The starting design was an antibody Fv modelled against a largely helical face of a DUF4326 domain-containing protein.

Target sequence: MTPTRIQRRRTKGWRMPDGAIYVGRPTKWGNPFRPVFGDGEWWAQDENDVRYPLLFNNRDEALRKCVSLYWCELVQWTENRFRLPELSGHDLACWCPLDQPCHADVLLELANHEGTADDPQH

Starting design: VH: QVQLQESGAGLVKPSETLSLTCGVAGGSMSGYVWSWIRQPPGKGLEWIGEIVSSGSTKYNPSLKSRVTISVDTSKSQFSLKLSSVTAADTAVYYCARRDRILYGRIRKDYWGQGTLVTVSS VL: DIQMTQSPSILSASVGDRVTITCRASQSGYSLYAWYQQKPGKAPTLVIYDSSNLASGVPSRFSGTESGTEFTLTISSLQPDDFATYYCQQHTAYTVTFGQGTKLEIK

With each chain numbered sequentially, heavy-chain Val33, Glu50, Val52, Ser56, Lys58 and Arg100 surrounded target Trp77, while heavy-chain Arg98 formed a salt bridge with target Glu73. Light-chain Tyr30 lay against target Arg64, Val67, Ser68, Trp71, Pro101 and Val106. All structures and mutational effects described here were computed rather than measured.

The first trial combined heavy-chain S56T, R98Q and I101V with light-chain Y94F. The original residues contacted, respectively, target Trp77, Glu73, Leu69 with Glu73, and Trp71 with Leu110. In this variant, the predicted interaction was weakened. No reliable pose emerged, so contacts could not explain the loss, and the starting design remained the current lead.

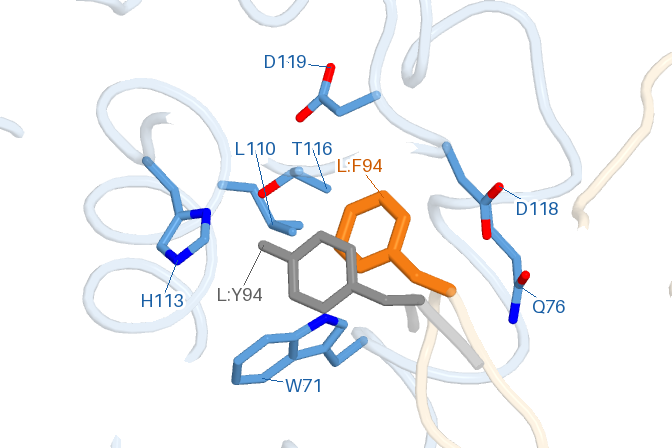
Light-chain Y94F is overlaid on the starting pose, with the old side chain gray, the new one orange, and target residues including Trp71 and Leu110 blue. Only one of the repeated predictions is pictured each time, with dashes for its possible hydrogen bonds; the text goes by what most predictions agree on, which may be fewer bonds.

The second trial made light-chain A93P and T95S, where the alanine touched target Trp71 and the threonine had no lasting contact. With these mutations, predicted affinity rose sharply, and both were carried forward. Light-chain Pro93 reached target Trp71, Cys72 and Leu110, while light-chain Ser95 stayed unengaged. The backbones of light-chain Gly29 and Tyr30 gained hydrogen bonds to target Arg64 and Ser68. Proline may have stiffened the loop while adding nonpolar surface, although it was not tested alone.

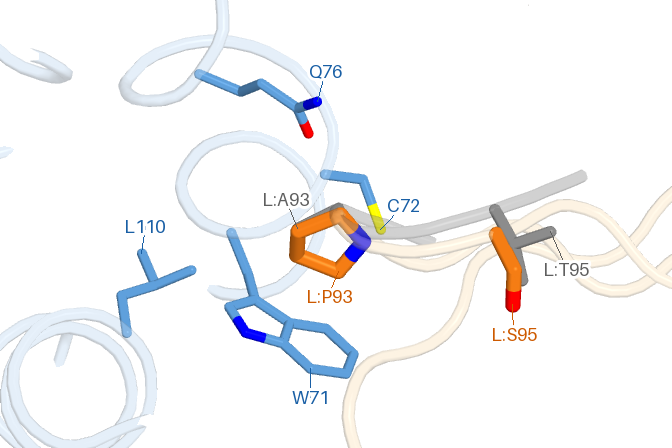
Light-chain A93P and T95S are shown with target Trp71, Cys72, Gln76 and Leu110.

The third trial introduced heavy-chain V52I and S56Y with light-chain G29S and H91L. In the current lead, these positions respectively touched target Trp77, hydrogen-bonded to Arg81, made a backbone bond to Arg64, and touched Cys72. Modelled binding was better, and all four mutations were kept. Heavy-chain Tyr56 rested against target Trp77 and Phe82, suggesting useful aromatic packing. Heavy-chain Ile52 and light-chain Ser29 preserved the earlier contacts, while light-chain Leu91 only grazed the target.

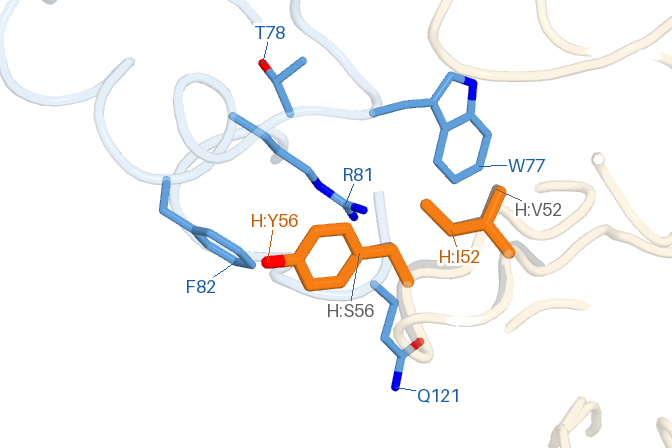
Heavy-chain S56Y and V52I are shown with target Trp77, Arg81 and Phe82.

The fourth trial paired heavy-chain K58V with light-chain N53H, replacing residues that touched target Trp77 and Leu54. The predicted interaction was greatly weakened. The valine still met target Trp77, the histidine moved to target Pro53, and light-chain Asp50 lost its hydrogen bond and packing with target Tyr52. Disturbance of this light-chain edge may have contributed.

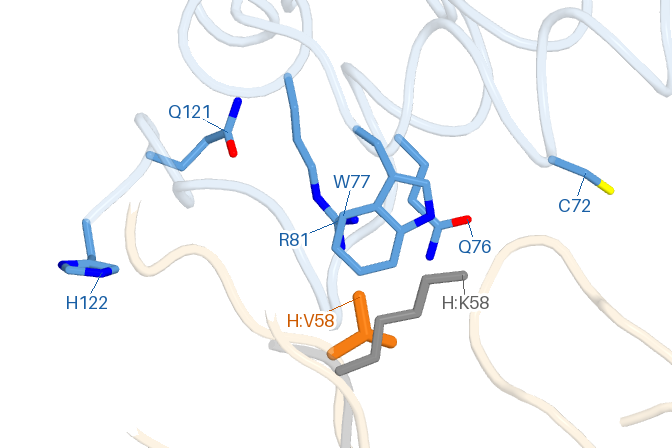
Heavy-chain K58V appears with target Gln76, Trp77 and Arg81.

The fifth trial made heavy-chain T57N and R98K with light-chain Y30L and L91R. The threonine bonded through its backbone to target Arg81, the arginine paired with target Glu73, the tyrosine covered its broad patch, and the leucine brushed target Cys72 and Glu73. Computed affinity fell steeply. Both new heavy-chain residues lacked stable contacts, light-chain Leu30 no longer reached target Val67, Pro101 or Val106, and light-chain Arg91 scarcely engaged. Lysine's charge alone apparently could not replace arginine's reach and hydrogen-bonding geometry.

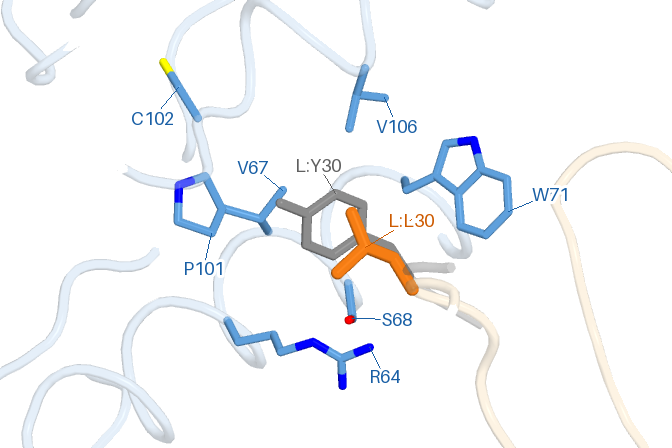
Light-chain Y30L appears with target Arg64, Val67, Trp71, Pro101 and Val106.

The sixth trial joined heavy-chain K58W, at a contact with target Trp77, to light-chain D50F, at a hydrogen bond to target Tyr52. Under these mutations, predicted binding was worse. In a shifted pose, the tryptophan met target Gln76 and the phenylalanine met target Tyr52 and Leu69. Heavy-chain Glu50 and Tyr56 left target Trp77, and the heavy-chain Arg98 salt bridge broke, suggesting that the added bulk displaced existing contacts.

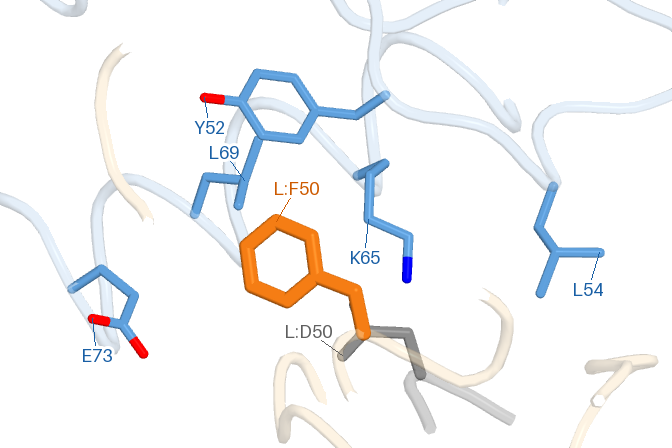
Light-chain D50F is drawn with target Tyr52, Leu54 and Leu69.

The seventh trial tested light-chain N53T and Y94L. The asparagine touched target Leu54, while the tyrosine hydrogen-bonded to target Glu109 and lay against Leu110 and His113. In this variant, the modelled interaction was much weakened. Leucine kept the tyrosine's neighbours but lacked its hydrogen bond, and threonine made only a glancing contact. The antibody shifted, drawing heavy-chain Glu50, Tyr56 and Lys58 off target Trp77, so these light-chain positions may have helped orient both chains.

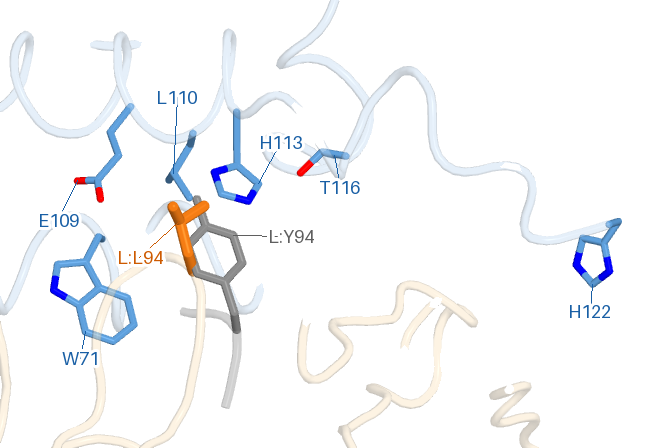
Light-chain Y94L is drawn with target Glu109, Leu110 and His113.

The eighth trial combined heavy-chain I101K with light-chain P93Y. The isoleucine touched target Tyr52, Leu69 and Glu73, and the proline touched target Trp71, Cys72, Gln76 and Leu110. Predicted affinity fell sharply. The lysine merely skimmed target Glu73, the tyrosine lost target Cys72, and the pose moved at the expense of packing around target Trp77. Compact nonpolar residues probably fitted these sites more easily.

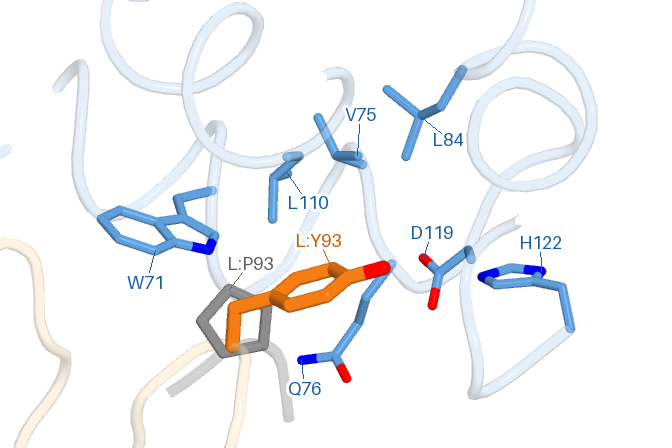
Light-chain P93Y is shown with target Trp71, Gln76 and Leu110.

The ninth trial made heavy-chain Y56R, at the contact with target Trp77 and Phe82, and light-chain Y30F, in the patch spanning target Arg64 and Val106. Computed binding was far worse. The new arginine sat near target Arg81, where like charges might repel. The phenylalanine lost packing against target Arg64, Ser68 and Trp71, although its backbone bonded to that tryptophan, and light-chain Tyr94 lost its bond to target Glu109.

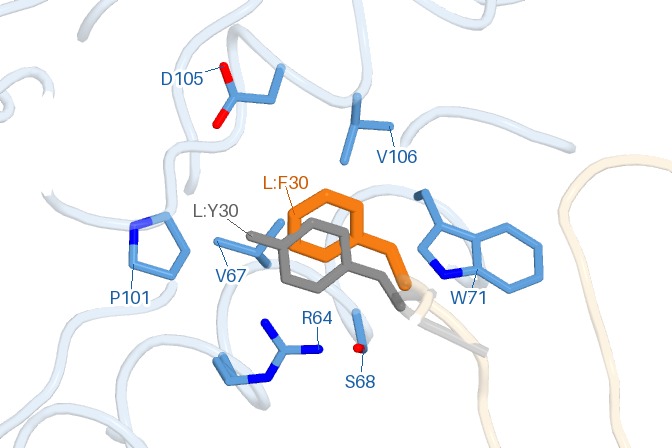
Light-chain Y30F is shown with target Arg64, Val67, Ser68 and Trp71.

The tenth trial paired heavy-chain Y56R with light-chain T92S, where threonine touched target Trp71. The predicted interaction was weakened. Serine kept that contact, while arginine bonded to the backbone of target Gln76 but again approached target Arg81 and left Trp77. The recurrence suggested that positive charge was a poor substitute for aromatic packing here.

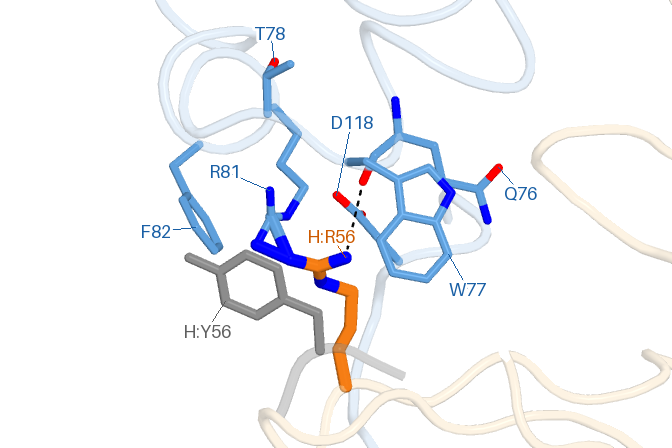
Heavy-chain Y56R appears with target Gln76, Trp77, Arg81 and Phe82.

The eleventh trial changed two contacts with target Trp77, through heavy-chain I52L and R100P, and two with target Trp71, through light-chain Y30F and P93I. With these mutations, expected affinity fell greatly. The antibody could not be placed with confidence, leaving the cause unresolved, although adding one proline and removing another could have reshaped two loops.

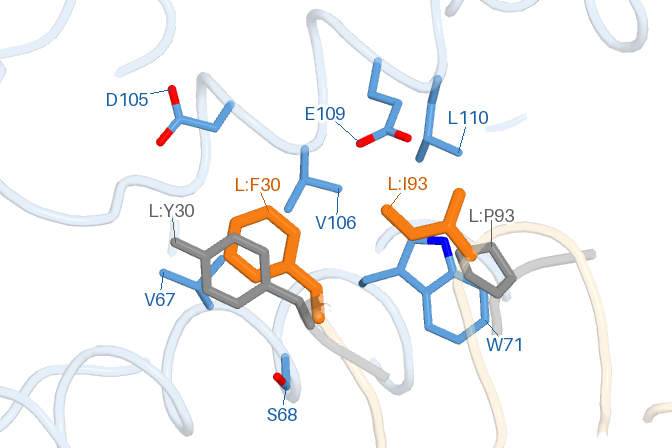
Light-chain Y30F and P93I appear with target Trp71, Val106 and Leu110.

The twelfth trial made heavy-chain R100I, beside target Trp77, and light-chain P93M, beside target Trp71, Cys72, Gln76 and Leu110. Modelled binding was much worse. Isoleucine retained the arginine's contact, but methionine exchanged target Cys72 and Gln76 for Val106 and Glu109. The pose shifted, and light-chain Tyr30 and Asp50 lost hydrogen bonds, consistent with proline having helped seat the light chain.

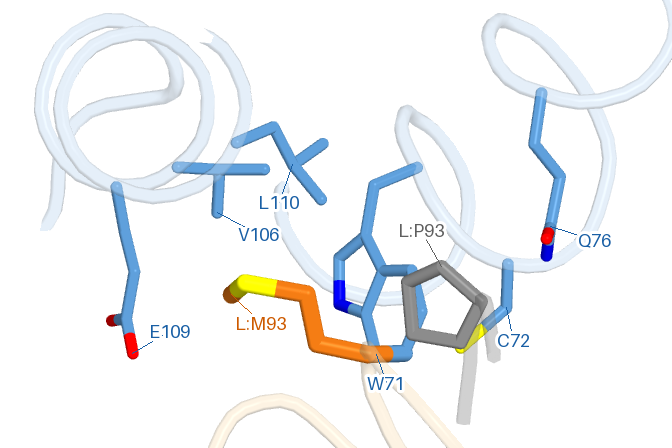
Light-chain P93M is drawn with target Trp71, Cys72, Glu109 and Leu110.

The thirteenth trial combined heavy-chain R107K, at a position without stable contact, with light-chain Y94R, facing target Glu109, Leu110 and His113. In this variant, the computed interaction was greatly weakened. The new arginine formed a salt bridge with target Glu109 and a hydrogen bond to His113, but left Leu110. Heavy-chain Glu50, Tyr56 and Lys58 slid off target Trp77, a loss that may have outweighed the new polar contacts.

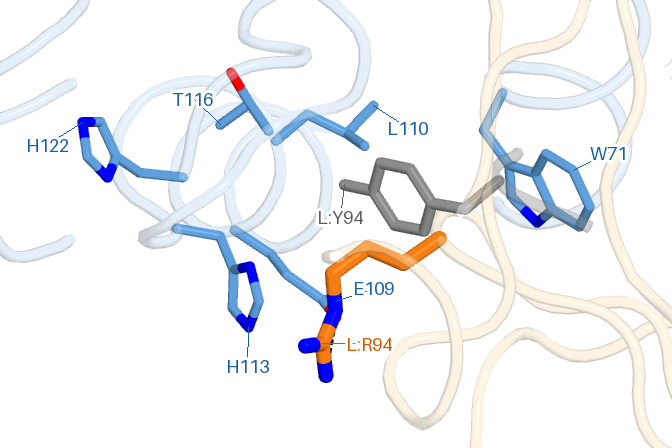
Light-chain Y94R is drawn with target Glu109, Leu110 and His113.

The fourteenth trial introduced heavy-chain Y56V and R98S, replacing the ring against target Trp77 and Phe82 and the partner of target Glu73. Predicted affinity fell. Valine still touched both aromatic residues as well as target Arg81, whereas serine made no lasting contact. The missing salt bridge was a plausible cause, though the smaller valine may also have mattered.

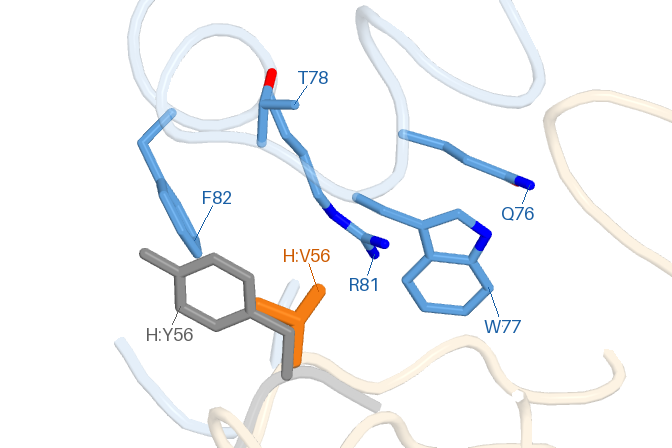
Heavy-chain Y56V is shown with target Trp77, Arg81 and Phe82.

The fifteenth trial paired heavy-chain S54N, at a position without stable contact, with light-chain T92D, against target Trp71. Under these mutations, predicted binding was better, and the variant became the current lead. The asparagine remained unengaged and the aspartate still touched target Trp71, so contacts at these positions did not explain the gain.

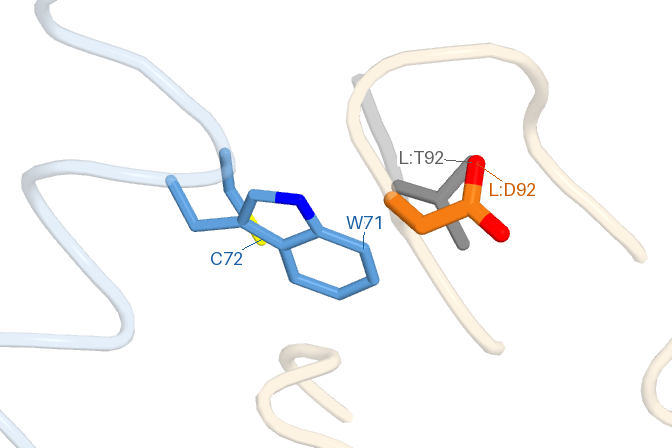
Light-chain T92D is shown with target Trp71 and Cys72.

The sixteenth trial made heavy-chain Y56N, I101G and Y103I with light-chain L32F. Heavy-chain Tyr56 now touched target Trp77, Thr78 and Phe82 and hydrogen-bonded to Glu79. The isoleucine met target Tyr52 and Leu69, the other tyrosine had no regular partner, and the leucine met target Ser68 and Cys72. The modelled interaction was weakened. Asparagine bonded to target Arg81, the glycine backbone bonded to target Glu73, and phenylalanine added target Lys65 and Leu69. These gains apparently failed to offset lost heavy-chain packing and a broken heavy-chain Arg98 salt bridge.

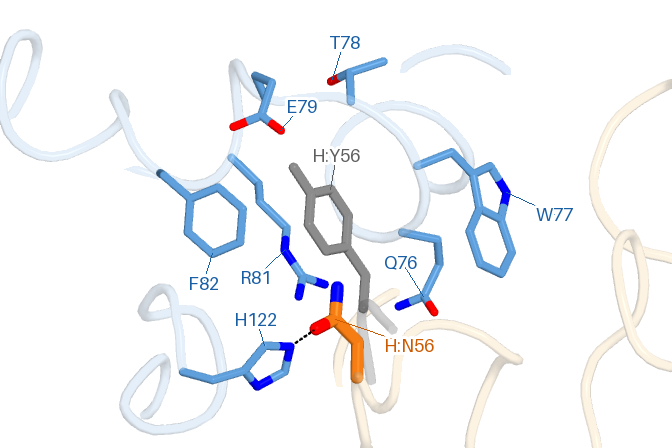
Heavy-chain Y56N appears with target Trp77, Glu79, Arg81 and Phe82.

The best design overall came from the fifteenth trial and was predicted to bind far better than the start, with a confidently modelled interface. It carried heavy-chain V52I, S54N and S56Y and light-chain G29S, H91L, T92D, A93P and T95S.

Final design: VH: QVQLQESGAGLVKPSETLSLTCGVAGGSMSGYVWSWIRQPPGKGLEWIGEIISNGYTKYNPSLKSRVTISVDTSKSQFSLKLSSVTAADTAVYYCARRDRILYGRIRKDYWGQGTLVTVSS VL: DIQMTQSPSILSASVGDRVTITCRASQSSYSLYAWYQQKPGKAPTLVIYDSSNLASGVPSRFSGTESGTEFTLTISSLQPDDFATYYCQQLDPYSVTFGQGTKLEIK

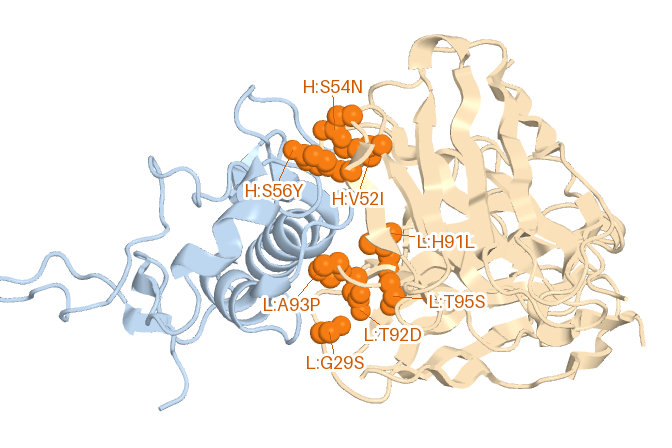
The whole final complex is shown with the target pale blue, the binder pale orange, and side chains that differ from the start as orange spheres.

Because mutations came in groups, each positional preference remained an inference. On the heavy chain, the predictions favored enclosing target Trp77 with Val33, Glu50, Ile52, Arg100 and an aromatic Tyr56 that also reached target Phe82. They favored arginine at heavy-chain 98 for target Glu73, and nonpolar heavy-chain Ile101 against target Tyr52 and Leu69. On the light chain, they favored Tyr30 across the patch beside target Trp71, compact Pro93 against target Trp71 and Cys72, and Tyr94 to combine packing on target Leu110 with a hydrogen bond to Glu109. They disfavored positive charge at heavy-chain 56, shorter residues at heavy-chain 98, larger residues at light-chain 93, and new local contacts gained at the cost of the enclosure around target Trp77.